# Mutating a minibinder against a VapC family toxin

The surface this binder covers is made of helices and adjoining loops, with hydrophobic side chains lying among polar and charged ones. It belongs to a VapC family toxin from a type II toxin-antitoxin system of the Rhizobium/Agrobacterium group. All structures and binding effects here are model predictions, and experiments might show otherwise.

Target sequence: MEDVGRIYIDTNIFIAGFETRSDLAERIAMLFSSALIQTPPRFVTSELTLAELLVRPYRNHDAVLIDLYYSLISSSPWLEVWSVTREVLSAAASRRAGDSSRKLPDAVHIATAGLAGCSHLLSADKGIGPAQGESLPFSRLQPDRQTIEKLIESLGR

Starting binder, 64 residues: MSEEKEKLIEQLIELIESAIQILSPDRYERFMGGDGENAEENKAAYLRLAFLVLSQIAKLAEKI

Computed backbone of the complex, before any changes:
Amino acid sequence: MEDVGRIYIDTNIFIAGFETRSDLAERIAMLFSSALIQTPPRFVTSELTLAELLVRPYRNHDAVLIDLYYSLISSSPWLEVWSVTREVLSAAASRRAGDSSRKLPDAVHIATAGLAGCSHLLSADKGIGPAQGESLPFSRLQPDRQTIEKLIESLGR
Amino acid sequence: MSEEKEKLIEQLIELIESAIQILSPDRYERFMGGDGENAEENKAAYLRLAFLVLSQIAKLAEKI
Repeated sequence: MEDVGRIYIDTNIFIAGFETRSDLAERIAMLFSSALIQTPPRFVTSELTLAELLVRPYRNHDAVLIDLYYSLISSSPWLEVWSVTREVLSAAASRRAGDSSRKLPDAVHIATAGLAGCSHLLSADKGIGPAQGESLPFSRLQPDRQTIEKLIESLGR
Repeated sequence: MSEEKEKLIEQLIELIESAIQILSPDRYERFMGGDGENAEENKAAYLRLAFLVLSQIAKLAEKI
């Protein structure tokens, strides 16, 4: 695995980690617990991630899960949560203009990861990779067992 | 006291305050006392969040 700097965490990773009781959820919890505290934080996400996470619990009237996600997606020593600034939106629009099949939310995640200087982006969504001929400033990782285990080893030293 | 150590202590305090908020009796009762449709998943999620913050506290304390 290439040198692991900061890792951008996509919405579906949080869903897998906190809305299921699977082996994957256990490994995601271990991943988030494994990194040494650093400045800026090892893990990065977006306020857009919070908005995406809140849809299902609002639909289901799950006030408890809503409360949990507000607590989880908050900037702290282990997780940096980026605002969706005009700079992020402009970068996202530029990427989407180059690939009409790319959904705007995905473009926002990609733009945020790039601007935050992330080396990797962790997502189950295959559609968040580079468009044809596009160069991304980070490597995309899927949350399979081997990948997460290698990340944990790299972050734990 | 070095500037680096001061930052680590500030981060440790911030994590401890977060853990106190997460583990407050009111939240504990809400998450652990629930019996709705998703109660077991919500209990697991709550415990994972608490474990995450406590684990980060322990790791940070080792650096001090």

The binder meets the target with three helices and a loop. Every mutation is on the binder, and each variant is made from, and compared with, the best design so far.

## 1. Valine in place of Asn42, tyrosine in place of Ala45

These mutations greatly weaken predicted affinity, and no reliable complex emerges. In the binder's third helix, Asn42 originally hydrogen-bonds to the target's Asp62 and rests against its Val64, while Ala45 meets target Phe18. Valine cannot make that bond, and tyrosine may be too bulky, but their effects cannot be separated. Both are discarded.

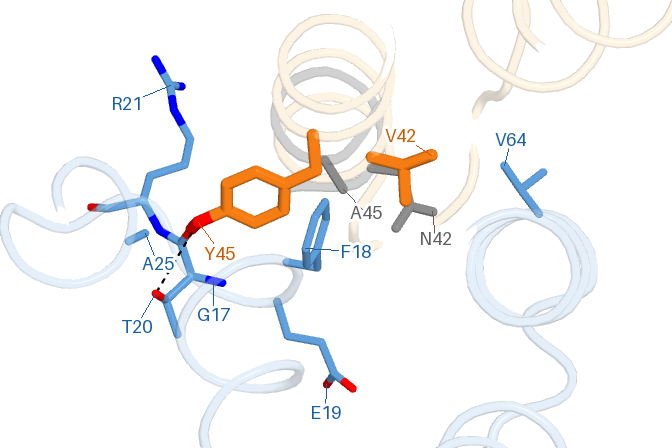
Valine in place of Asn42 and tyrosine in place of Ala45, with old side chains gray, new ones orange and target residues, including Phe18 and Val64, blue. In every panel, a dashed line is a polar contact in that particular model; a bond that most other predictions lack is treated as absent in the text.

## 2. Histidine in place of Asn38

With this mutation, the target is expected to find the binder about as tight a partner as before. Asn38, in a loop, hydrogen-bonds to target Asp62, whereas histidine only grazes that residue and target Asn60. Binder Ala44 also loses touch with target Arg21. The loop's bond seems dispensable, but histidine offers no gain and is not kept.

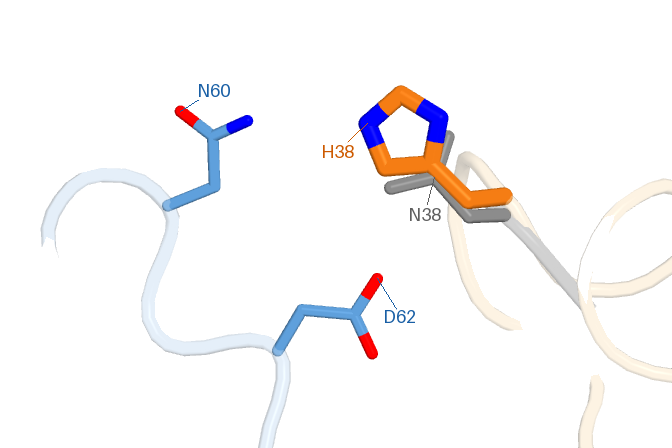
Histidine in place of Asn38, beside target Asn60 and Asp62.

## 3. Methionine in place of Leu49, aspartate in place of Leu60

This variant's predicted affinity falls far below that of the best design so far, and its placement on the target is uncertain. The leucines, both in the third helix, lie against target Leu72 and Ile37 respectively. A charge beside isoleucine is a plausible culprit, although the more flexible methionine may contribute. Both leucines stay.

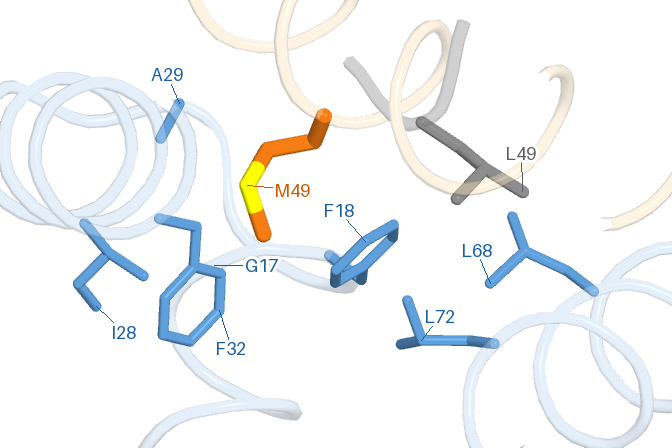
Methionine in place of Leu49, with target Phe18, Phe32, Leu68 and Leu72.

## 4. Aspartate in place of Glu41

The mutation leaves predicted affinity essentially as it is. Glu41, in the third helix, merely brushes target Phe18, Glu19 and Arg21, while the shorter aspartate forms a salt bridge with Arg21. Water competes for exposed charges, which may explain why the bridge earns so little. Glutamate is retained.

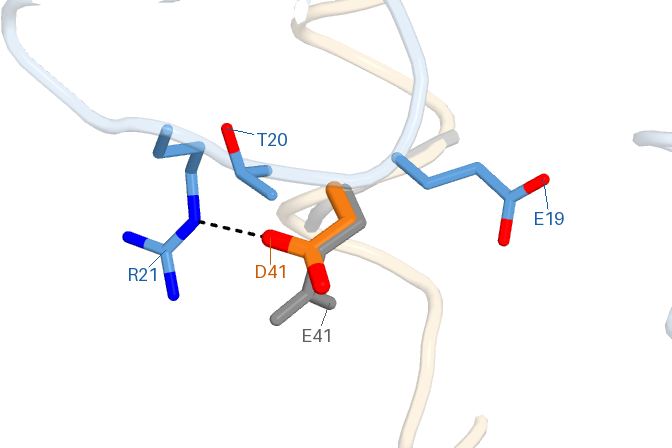
Aspartate in place of Glu41, near target Glu19, Thr20 and Arg21.

## 5. Methionine in place of Asn42

Introducing this methionine is predicted to make the binder a looser partner. It keeps the contact with target Val64 and reaches target Leu65, but gives up the hydrogen bond to target Asp62. New contacts elsewhere, including binder Glu40 against target Arg21, do not compensate. The position probably needs a polar group facing the aspartate, consistent with the earlier valine variant. Asn42 stays.

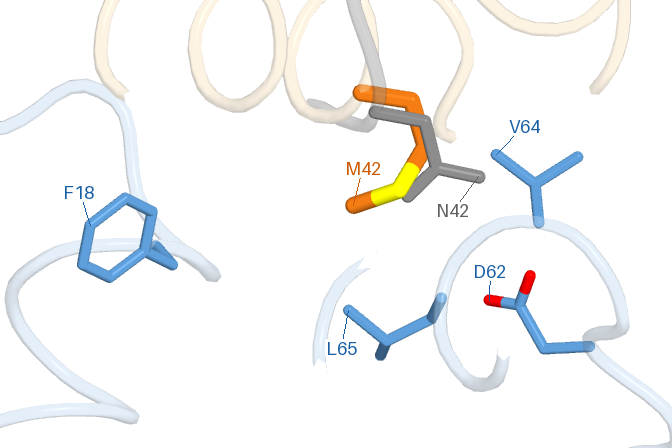
Methionine in place of Asn42, among target Asp62, Val64 and Leu65.

## 6. Valine in place of Tyr46

Modelled affinity decreases relative to the best design so far. Valine, in the third helix, lies against target Leu68, which tyrosine hardly reaches. However, binder Phe31 loses its contacts with target Val64 and Leu68, and binder Asn38 its bond to target Asp62. The tyrosine ring may support the binder's own structure, positioning other residues for contact, and it is retained.

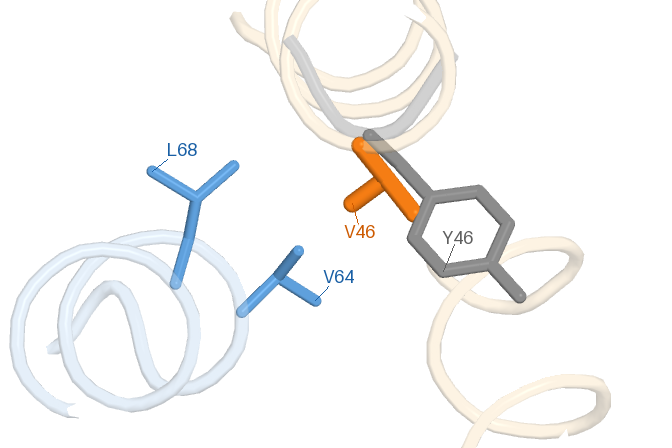
Valine in place of Tyr46, near target Val64 and Leu68.

## 7. Methionine in place of Arg27, tyrosine in place of Phe51

Together these weaken predicted affinity. Arg27, in the second helix, forms a salt bridge with target Asp67 and a hydrogen bond to target Ser71. Methionine makes neither and only skims the serine. At position 51, in the third helix, either ring makes marginal contact with target Ser33. Losing the arginine is the likelier cause, though it is not tested alone. Neither mutation is kept.

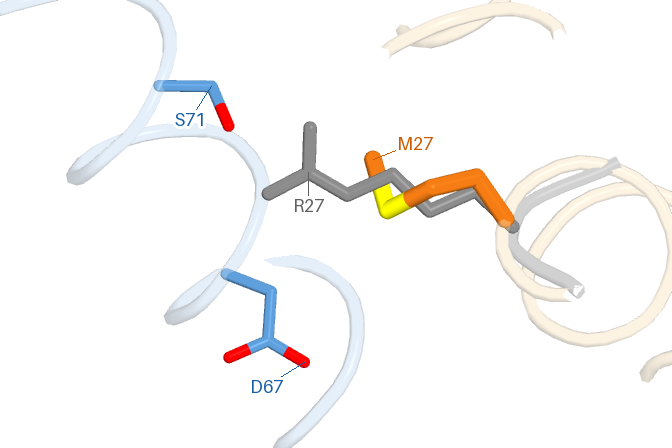
Methionine in place of Arg27, facing target Asp67 and Ser71.

## 8. Asparagine in place of Lys59, glutamine in place of Lys63

The target is predicted to find this variant a tighter partner. Near the end of the third helix, Lys59 rests against target Ser33 and Ser34, whereas asparagine hydrogen-bonds to the Ser33 backbone. Gln63 preserves lysine's bond to the backbone of target Ile37 and adds close contact with target Leu36 and Ile37. Binder Ser55 also settles against target Ser33.

Neutral amides can both donate and accept hydrogen bonds, which plausibly suits this exposed backbone. The pair shares the credit, and the variant becomes the best design so far.

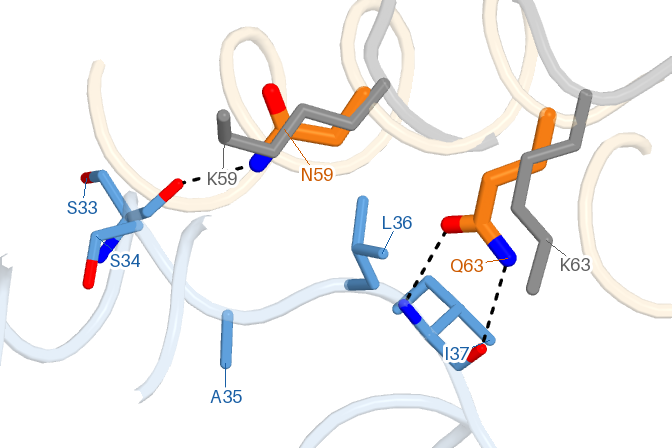
Asparagine in place of Lys59 and glutamine in place of Lys63, along target Ser33 to Ile37.

## 9. Isoleucine in place of Leu52

Computed affinity increases over the best design so far. Leu52, midway along the third helix, contacts target Phe32 and Trp78. Isoleucine keeps these and adds target Phe18 and Ala29. Nearby, binder Arg48 trades target Phe18 for Ala29, binder Phe51 meets target Ser33, and binder Gln56 bonds to the backbone of target Ala35.

The two side chains are the same size, so the gain probably comes from shape: isoleucine branches closer to the backbone and appears to fit this hydrophobic patch better. Ile52 is carried forward.

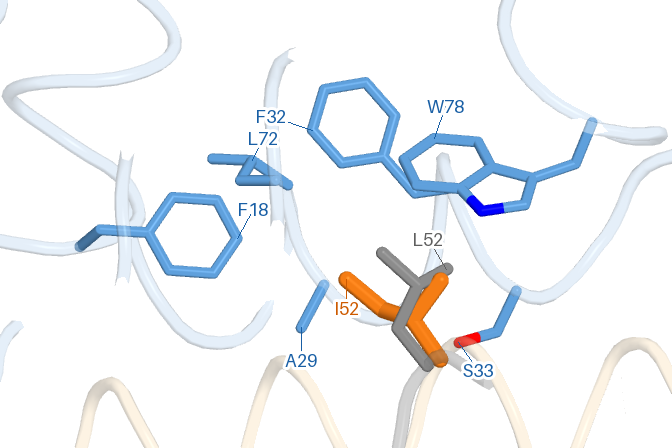
Isoleucine in place of Leu52, among target Phe18, Ala29, Phe32 and Trp78.

## 10. Aspartate in place of Glu41, tyrosine in place of Ala44

This combination lowers predicted affinity. Glu41 by now lies against target Glu19, and aspartate again bridges to target Arg21. Tyrosine, a turn further along the helix, contacts Arg21 as alanine does, while binder Gln56 loses its bond to target Ala35. Since aspartate alone made little difference in an earlier design, suspicion falls on the tyrosine's bulk. Both are dropped.

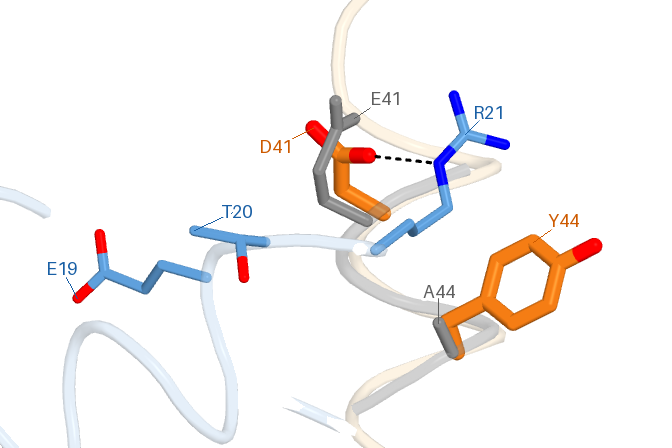
Aspartate in place of Glu41 and tyrosine in place of Ala44, beside target Glu19 and Arg21.

## 11. Threonine in place of Phe31, valine in place of Leu60

With these mutations, the binder is expected to hold the target more tightly. In the second helix, threonine keeps phenylalanine's contact with target Val64 but not with target Leu68. Valine touches target Ile37, as leucine does. Binder Arg27 stays against target Asp67 but loses their salt bridge.

These contacts do not explain the gain. Smaller side chains may let the helices seat more comfortably, but neither mutation can be credited alone. Both enter the best design so far.

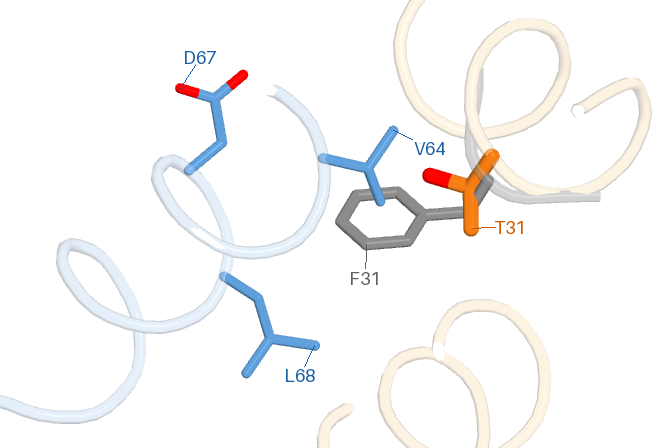
Threonine in place of Phe31, near target Val64, Asp67 and Leu68.

## 12. Aspartate in place of Glu41, lysine in place of Asn59

Predicted affinity roughly matches the best design so far. Aspartate once more turns a glancing contact into a salt bridge with target Arg21. Asn59 bonds to the backbone of target Ser33 and Ala35, whereas lysine simply lies against target Ser34 and Ala35. Binder Phe51 and Gln56 also lose their links to target Ser33 and Ala35, respectively. Either the gains and losses cancel, or Asn59 matters less than its bonds suggest. The variant is set aside.

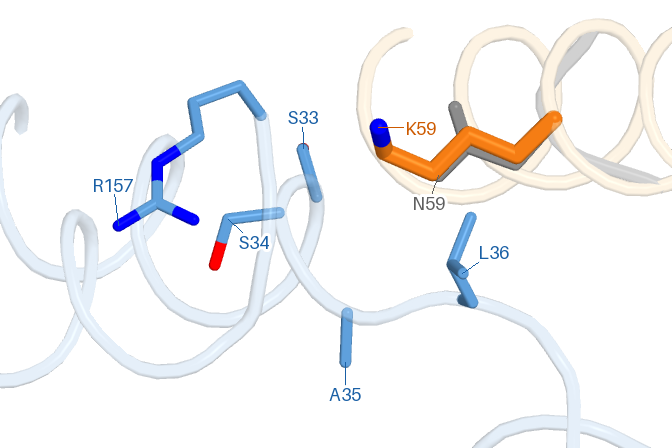
Lysine in place of Asn59, beside target Ser33, Ser34 and Ala35.

## 13. Proline in place of Val60

This mutation sharply weakens predicted affinity, leaving no trustworthy model of the complex. Valine supplies a hydrophobic contact with target Ile37. Proline lacks the backbone hydrogen that a helix needs, so it probably distorts the end of the third helix, where binder Asn59 and Gln63 also meet the target. Val60 stays.

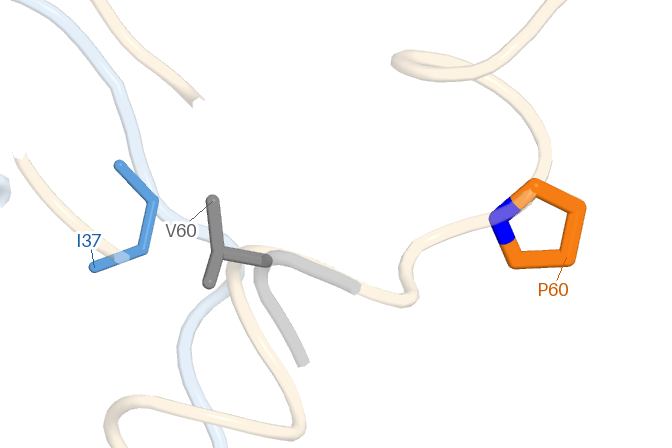
Proline in place of Val60 near target Ile37, with the variant laid onto the earlier design's pose.

## 14. Glutamine in place of Glu14, aspartate in place of Ala45

The target is predicted to find this variant a looser partner. In the first helix, glutamine keeps glutamate's contact with target Pro77. Aspartate still touches target Phe18, but sets a charge against its nonpolar ring. Despite gains elsewhere, binder Arg48, Phe51 and Ile52 lose contact with target Ala25, Ser33 and Phe18, respectively. Aspartate is the more probable cause, perhaps by shifting the third helix. Neither mutation is adopted.

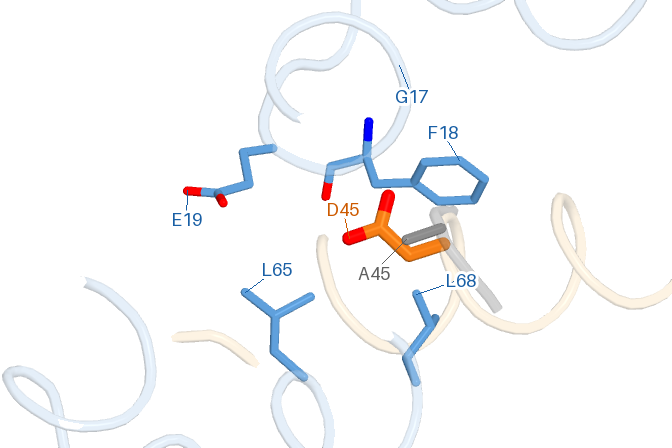
Aspartate in place of Ala45, with target Gly17, Phe18 and Glu19.

## 15. Isoleucine in place of Lys7, phenylalanine in place of Thr31

Modelled affinity drops below that of the best design so far. Lys7, in the first helix, lies against target Thr39, which isoleucine scarcely reaches. Phenylalanine regains target Leu68 alongside Val64. Binder Arg27 exchanges a bond to the backbone of target Asp67 for the salt bridge, and binder Gln56 loses its bond to target Ala35. The result fits a preference for a smaller residue at position 31, but the loss of lysine could also explain it. Both are discarded.

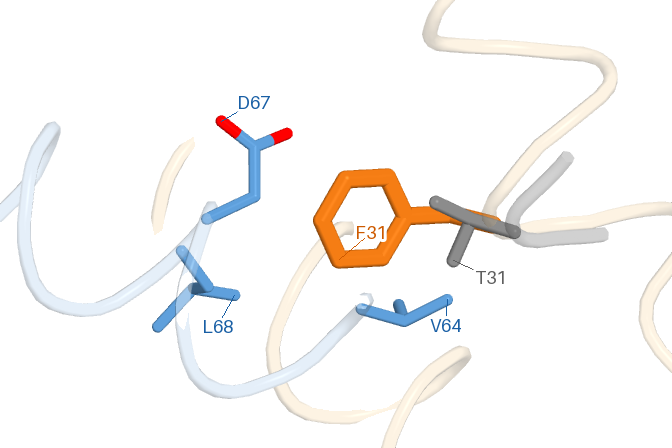
Phenylalanine in place of Thr31, near target Val64, Asp67 and Leu68.

## 16. Phenylalanine in place of Leu15

This mutation greatly reduces predicted affinity. Leu15, in the first helix, contacts target Pro77, and phenylalanine reaches target Ile37 as well. Binder Gln11 loses Pro77, binder Arg27 again swaps its backbone bond to target Asp67 for a salt bridge, and binder Leu49 gains target Leu68. The contacts do not account for so large a drop, though the ring may crowd the binder's helices. Leu15 stays.

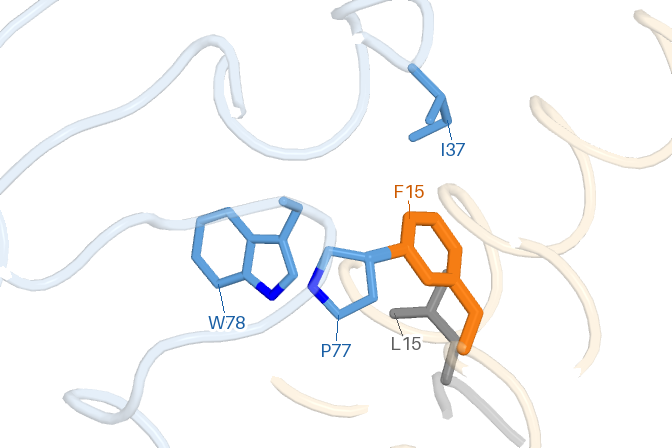
Phenylalanine in place of Leu15, beside target Ile37, Pro77 and Trp78.

## The resulting design

The best design overall is variant 11, which carries Thr31, Ile52, Asn59, Val60 and Gln63. Its interface is modelled with confidence, and its predicted affinity is far above that of the starting binder.

Final sequence: MSEEKEKLIEQLIELIESAIQILSPDRYERTMGGDGENAEENKAAYLRLAFIVLSQIANVAEQI

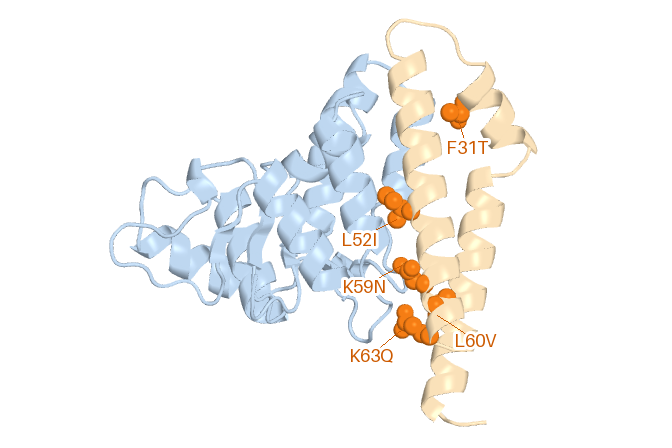
The whole final complex, with the target pale blue, the binder pale orange and side chains that differ from the start as orange spheres.

## What this target wants from a binder

The predictions favor an intact third helix with compact hydrophobic side chains. Ile52, the only mutation to improve predicted affinity on its own, fits among target Phe18, Ala29, Phe32 and Trp78. Around it, binder Ala45 meets target Phe18, Leu49 meets target Leu72, and Val60 meets target Ile37. On the other helices, the favored design sets Leu15 against target Pro77 and the small Thr31 against target Val64.

Polar side chains complete the modelled interface. Binder Asn42 pairs with target Asp62, and binder Arg27 with target Asp67 and Ser71. The amides of Gln56, Asn59 and Gln63 follow the target backbone between Phe32 and Ile37, although lysine appears tolerable at position 59. Binder Arg48 bonds to the backbone of target Gly17 and Thr20 and bridges to target Glu26. Neither it nor Gln56 is mutated here, so their importance is inferred from structure.

The predictions argue against proline at position 60, phenylalanine at 15, methionine at 42 and valine at 46. Less certainly, because the evidence comes from paired mutations, they disfavor bulky rings at 31, 44 and 45, negative charges at 45 and 60, and the loss of Arg27. An added salt bridge to target Arg21 brings no evident gain. On this surface, the predictions appear to reward a good fit more than additional contacts.